# Edits to a minibinder against a bacterial glycoside hydrolase

The target is a bacterial glycoside hydrolase.

Target sequence: MVKQENNKMKSRGKSVDKKREKAPEKTVEFTYTAPDAKKVFLAGEFNSWDTRSVPMKKDKKGVWKIKIKLTPGRYEYKFFADDVWVESLPGAEFSYNPFGSQNFIHWVK

Starting binder sequence: LEELIERFIEILFNAPSEIRLHYAQMFKGLMLSQAKKQGFSEEKIERLRERLDEFIRLYKSFARENPSDDPEALRRFREETQRHFEELLRELQ

Backbone model:
Amino acid sequence: MVKQENNKMKSRGKSVDKKREKAPEKTVEFTYTAPDAKKVFLAGEFNSWDTRSVPMKKDKKGVWKIKIKLTPGRYEYKFFADDVWVESLPGAEFSYNPFGSQNFIHWVK
Amino acid sequence: LEELIERFIEILFNAPSEIRLHYAQMFKGLMLSQAKKQGFSEEKIERLRERLDEFIRLYKSFARENPSDDPEALRRFREETQRHFEELLRELQ
């Protein structure tokens, strides 16, 4: 007498606990105009603030660009240009970090 | 640079464990920014970068081995951190 019920549960529902519906990633473009800069990196929450892992590329008009994939949410970021943090982005939303400088905010919808 | 290191150690070791890596990466950028403003040679800046990257690897290893944030392990790592940056300062002279 085996209680091996045949409720073998086809388990379609089992992928449900994986099914915490993850919002799909979106391709997000970050830009920074600095025609005289020689290297610019994007750093932020999405790369643990690493100053080397996300290099940007400058176009012919002096605009640095990078596209990355992010899920919807709020992300703090900064640009690291020629080994110096960019401390001002006119019009950008920001918060202060514990070192007294500004982290900029990007919303991904 | 010495003042930034002292501030960093205080900020890092008084911070919740969840944000320490973030602070370490911010510190790396601040140190590199300061060294550039002070006119360090490219060679010294690269050496500084290498030592900061080494510290971040040490921290990641520490964090992985100490997920409970044991106070005694944290205190020993603080001492290791102090030695690491004392060595760095000597190398930059």

All structures and changes in binding described here are computed predictions, not measurements.

## 1. Positions 11 and 21

I to V at position 11 and L to R at position 21 are predicted to leave binding essentially unchanged, so the starting binder remains the working design. On helix 1, valine keeps isoleucine's hydrophobic contact with target F99 and adds P98. On helix 2, arginine only grazes target S48, as leucine does.

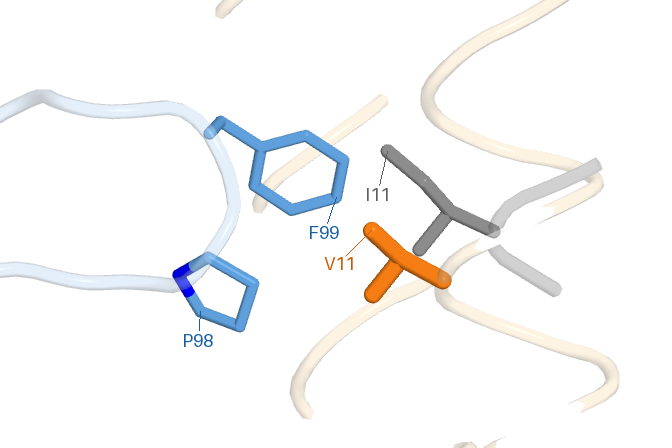
I to V at position 11 beside target P98 and F99, with the old side chain gray, the new one orange and target residues blue. Each close-up shows one of several predicted models, with close polar atoms joined by dashes; only those that persist from model to model count as bonds in the text.

## 2. Positions 25 and 33

Q to N at position 25 and S to T at position 33, both on helix 2, are predicted to improve binding greatly. The shorter amide stays against target W49 and D50 and gains a hydrogen bond to the S48 backbone. Where serine makes only glancing contacts, threonine packs against target V84 and hydrogen-bonds to the W85 backbone. Either new bond could contribute, and both edits enter the working design.

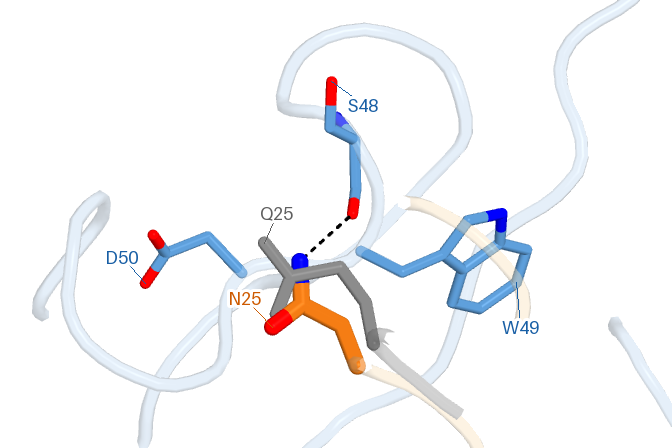
Q to N at position 25 with target S48, W49 and D50.

## 3. Positions 11 and 27

With I to N at position 11 and F to Y at position 27, predicted binding is severely impaired. The candidate cannot be placed reliably on the target. Both original residues lie against target F99, so added polarity probably disrupts a hydrophobic cluster. Neither edit is kept.

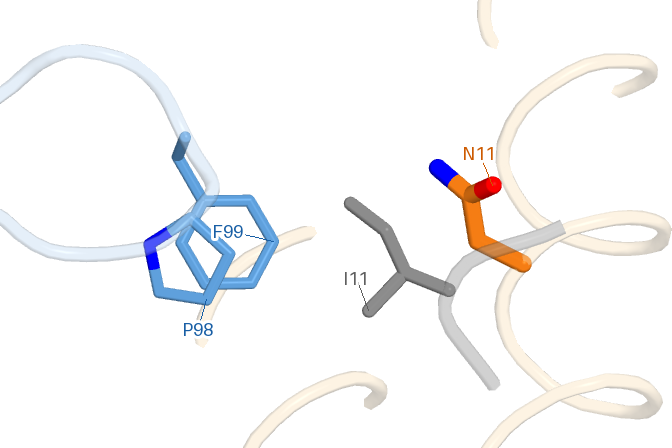
I to N at position 11 near target P98 and F99.

## 4. Positions 27 and 32

Combining F to W at position 27 with L to D at position 32 is predicted to impair binding sharply, and the pair is dropped. No dependable complex emerges. Tryptophan may crowd target F99, while aspartate would put a negative charge where leucine skirts target F80 and the acidic D83.

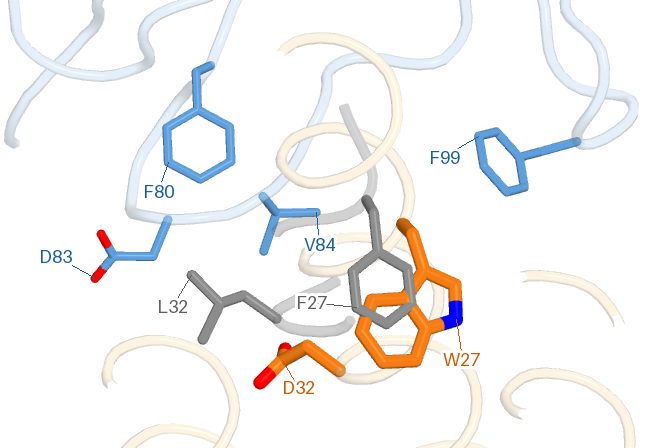
L to D at position 32 and F to W at position 27, with target F80, D83, V84 and F99.

## 5. Positions 23 and 29

Y to V at position 23 and G to H at position 29 are predicted to impair binding greatly, and neither is retained. The binder's placement becomes uncertain. Valine may fall short of target P98 and F99, which tyrosine reaches, and histidine may not fit where glycine brushes target F80 and W85.

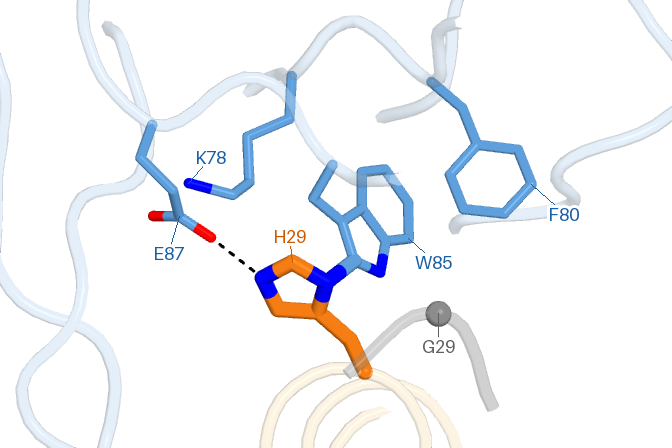
G to H at position 29 among target K78, F80, W85 and E87.

## 6. Positions 21 and 53

The pairing of L to V at position 21 and D to V at position 53 is predicted to impair binding. Packing against target S48 loosens at position 21, and position 53, on helix 3, loses its salt bridge to target R52. Either loss could matter, and the working design stands.

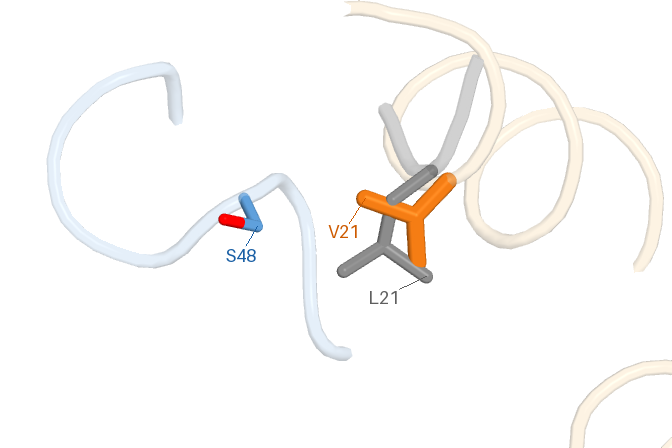
L to V at position 21 beside target S48.

## 7. Positions 23 and 27

Y to F at position 23 and F to L at position 27 are predicted to impair binding substantially and are discarded. Both positions lose contact with target F99, and binder R7 and M26 lose hydrogen bonds to target P98 and W85, respectively. Even conservative edits appear able to unsettle this cluster.

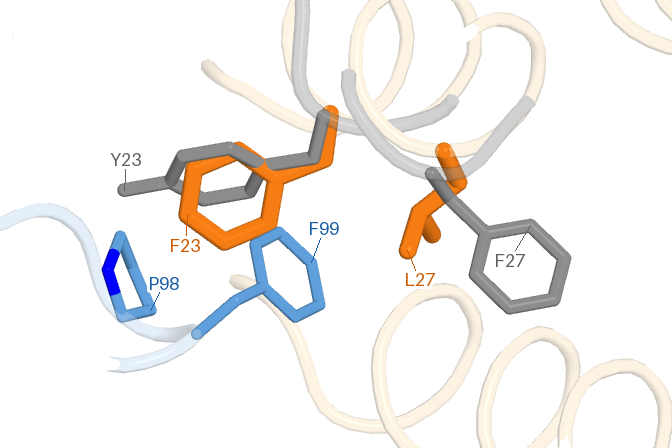
Y to F at position 23 and F to L at position 27, with target P98 and F99.

## 8. Positions 27 and 49

For F to L at position 27 with R to W at position 49, the prediction is greatly impaired binding. Leucine still meets target F99 here. Tryptophan trades a salt bridge with target D83 for packing against R52 and F80, and binder R7 loses its hydrogen bond to target P98. The lost polar contacts may contribute, and neither edit is kept.

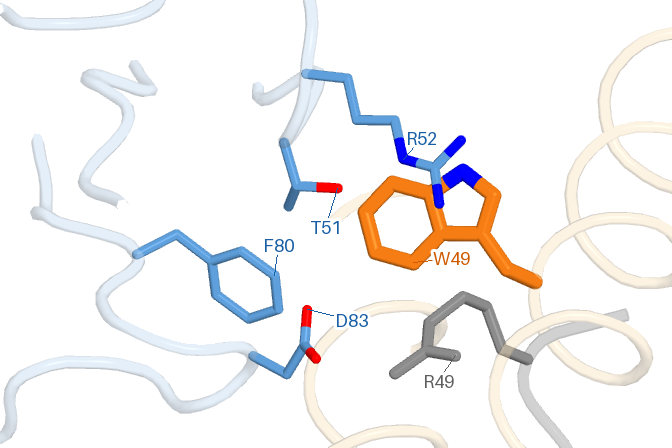
R to W at position 49 with target T51, R52, F80 and D83.

## 9. Positions 22 and 29

H to F at position 22 and G to V at position 29 are predicted to impair binding severely. The candidate has no trustworthy bound arrangement and is set aside. Phenylalanine adds bulk where histidine meets target S48 and W49, and branched valine may push helix 2 away from target F80 and W85.

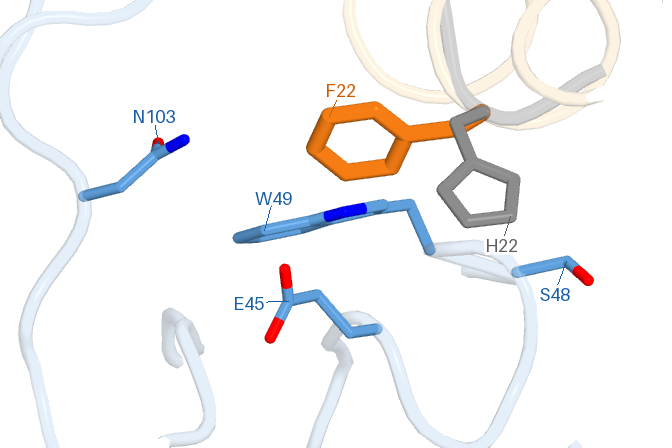
H to F at position 22, overlaid on the earlier design's pose, with target E45, S48, W49 and N103.

## 10. Positions 28 and 36

Together, K to R at position 28 and K to E at position 36 are predicted to impair binding greatly, and both are dropped. The modelled complex is unreliable, but charge offers a possible reason. Arginine remains positive near target R52, while glutamate replaces a lysine that hydrogen-bonds to the backbone of the acidic target D82.

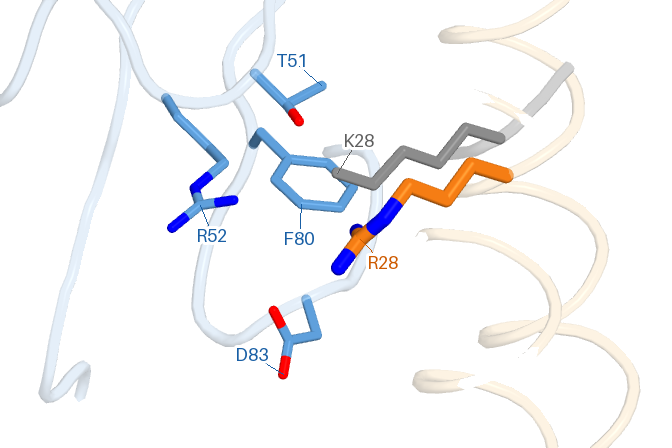
K to R at position 28 near target T51, R52, F80 and D83.

## 11. Positions 22 and 86

H to G at position 22 and E to A at position 86 are predicted to improve binding, and both join the working design. Glycine gives up most of histidine's contact with target S48 and W49, while binder M26 gains contact with target N97, perhaps because helix 2 settles differently. Position 86, on helix 4, has no consistent target contact in either form.

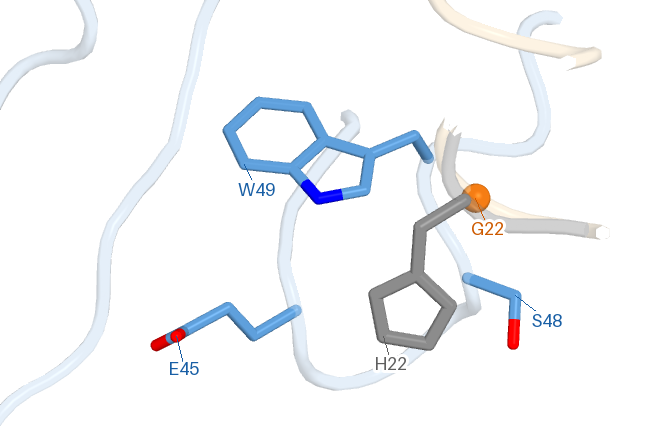
H to G at position 22 beside target E45, S48 and W49.

## 12. Positions 4 and 32

Predicted binding is impaired by L to A at position 4 with L to V at position 32, so both leucines stay. The smaller residues lose light contacts with target F99 and with F80 and V84, respectively. Binder N25 also leaves target D50, and binder T33 loses its hydrogen bond, suggesting that peripheral residues support the main contacts.

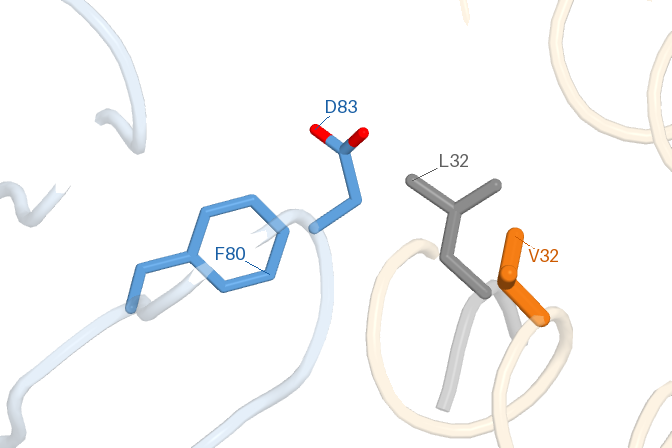
L to V at position 32 with target F80 and D83.

## 13. Positions 36 and 49

K to R at position 36 and R to K at position 49 make little predicted difference to binding and are not adopted. Arginine exchanges a hydrogen bond to the target D82 backbone for a salt bridge with D83. Lysine preserves position 49's bridge to target D83 but approaches the positive target K39. Gains and costs may cancel.

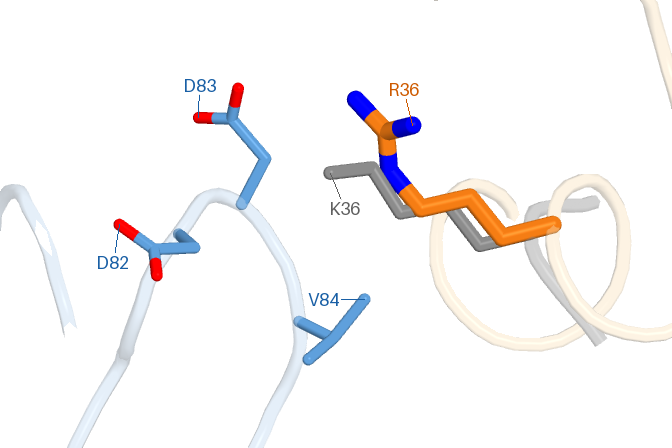
K to R at position 36 beside target D82, D83 and V84.

## 14. Positions 21 and 37

L to F at position 21 and K to R at position 37 are predicted to impair binding, leaving the working design unchanged. Position 21 still rests against target S48, and position 37 keeps its salt bridge with target E87. The contacts do not explain the decline.

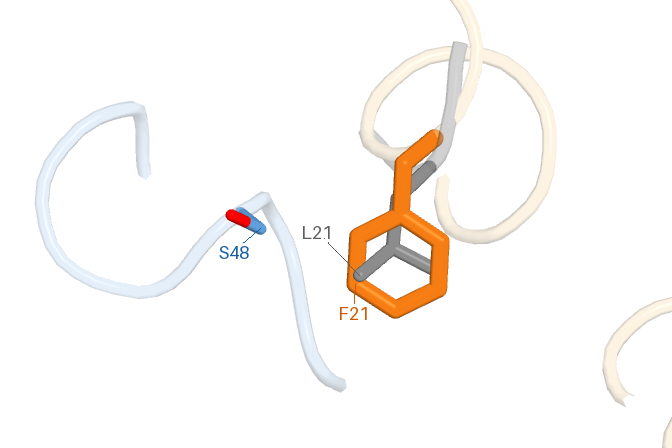
L to F at position 21 next to target S48.

## 15. Positions 29 and 30

G to L at position 29 with L to F at position 30 is predicted to impair binding sharply and is rejected. The new leucine packs against target T51, F80 and W85, but position 30 loses target W85 and only skims F99. Binder N25, T33 and K36 also lose contacts, consistent with extra bulk displacing helix 2.

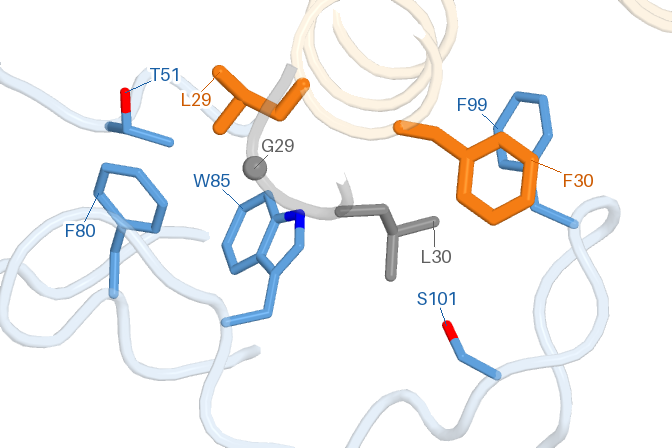
G to L at position 29 and L to F at position 30, with target T51, F80, W85, F99 and S101.

## 16. Positions 19 and 30

Binding is predicted to improve with I to K at position 19 and L to E at position 30, and both are carried forward. Glutamate preserves leucine's packing against target W85 and F99 and adds a hydrogen bond to S101, although binder M26 loses target N97. Position 19 makes no lasting target contact, so the new bond is a plausible but unisolated cause.

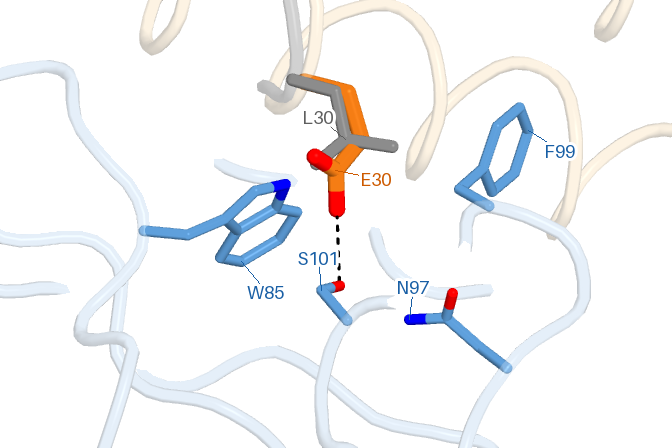
L to E at position 30 among target W85, N97, F99 and S101.

## 17. Positions 33 and 36

T to W at position 33 and K to V at position 36 are predicted to impair binding greatly and are not kept. Tryptophan still touches target V84, but the hydrogen bonds from these positions to the target W85 and D82 backbones disappear, as does binder K37's salt bridge. Hydrophobic contact seems a poor substitute here.

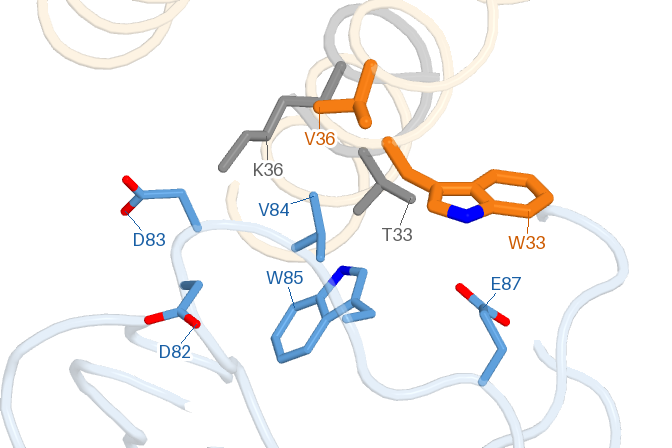
T to W at position 33 and K to V at position 36, with target D82, D83, V84, W85 and E87.

## 18. Positions 30 and 49

Predicted binding holds steady with E to Q at position 30 and R to M at position 49, and the working design stands. Glutamine keeps the hydrogen bond to target S101 but not the packing against W85 and F99. Methionine touches target D83 without a salt bridge, suggesting that this charge pair is dispensable here.

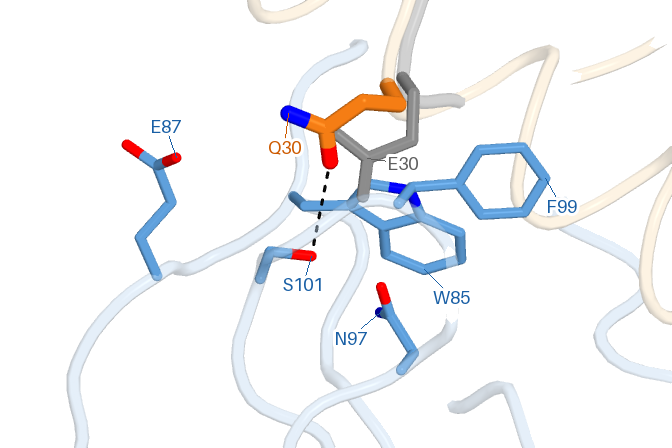
E to Q at position 30 with target W85, E87, N97, F99 and S101.

## 19. Positions 26 and 37

M to F at position 26 and K to E at position 37 are predicted to leave binding much the same and are not adopted. Phenylalanine extends the packing from target W49 and F99 to K78, W85 and N97. That gain may be offset by losing position 37's salt bridge to target E87 and binder E30's hydrogen bond to target S101.

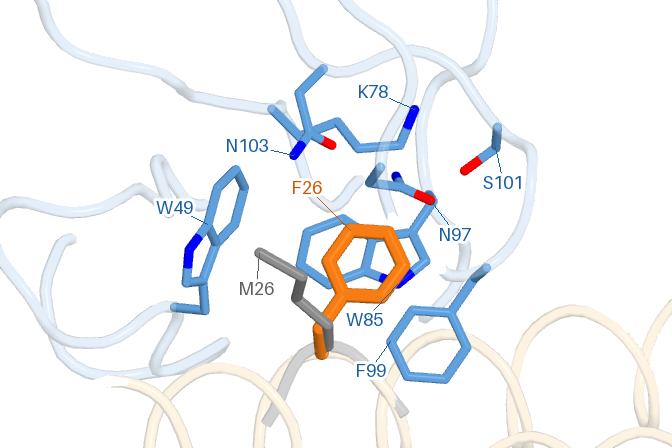
M to F at position 26 among target W49, K78, W85, N97, F99, S101 and N103.

## The final design and what the target favors

Candidate 16 is the best overall and is predicted to bind far better than the starting binder. Its edits leave K19, G22, N25, E30, T33 and A86 in the binder.

Final sequence: LEELIERFIEILFNAPSEKRLGYANMFKGEMLTQAKKQGFSEEKIERLRERLDEFIRLYKSFARENPSDDPEALRRFREETQRHFAELLRELQ

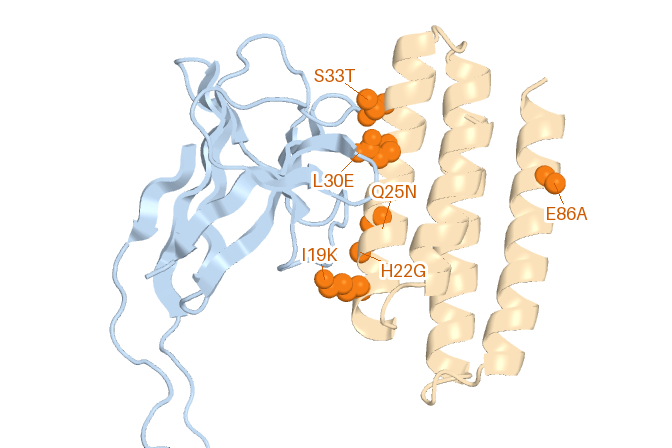
The final complex, with the target pale blue, the binder pale orange and side chains that differ from the start as orange spheres.

Because the edits come in pairs, preferences at single positions are inferences. The predictions favor a hydrophobic cluster of binder F8, I11, Y23, M26 and F27 around target P98 and F99. Along helix 2, they favor side chains that both pack and hydrogen-bond: asparagine at position 25 for the target S48 backbone, threonine at 33 for the W85 backbone, and glutamate at 30 for S101, with glutamine tolerated. Positive residues at binder positions 36 and 37 suit target D82, D83 and E87, while binder D53 complements target R52.

The predictions also favor glycine at binder positions 22 and 29 and leucine at 21 and 32. They argue against replacing binder F27 or Y23, adding bulk at position 29, or giving up the polar contacts at positions 33 and 36.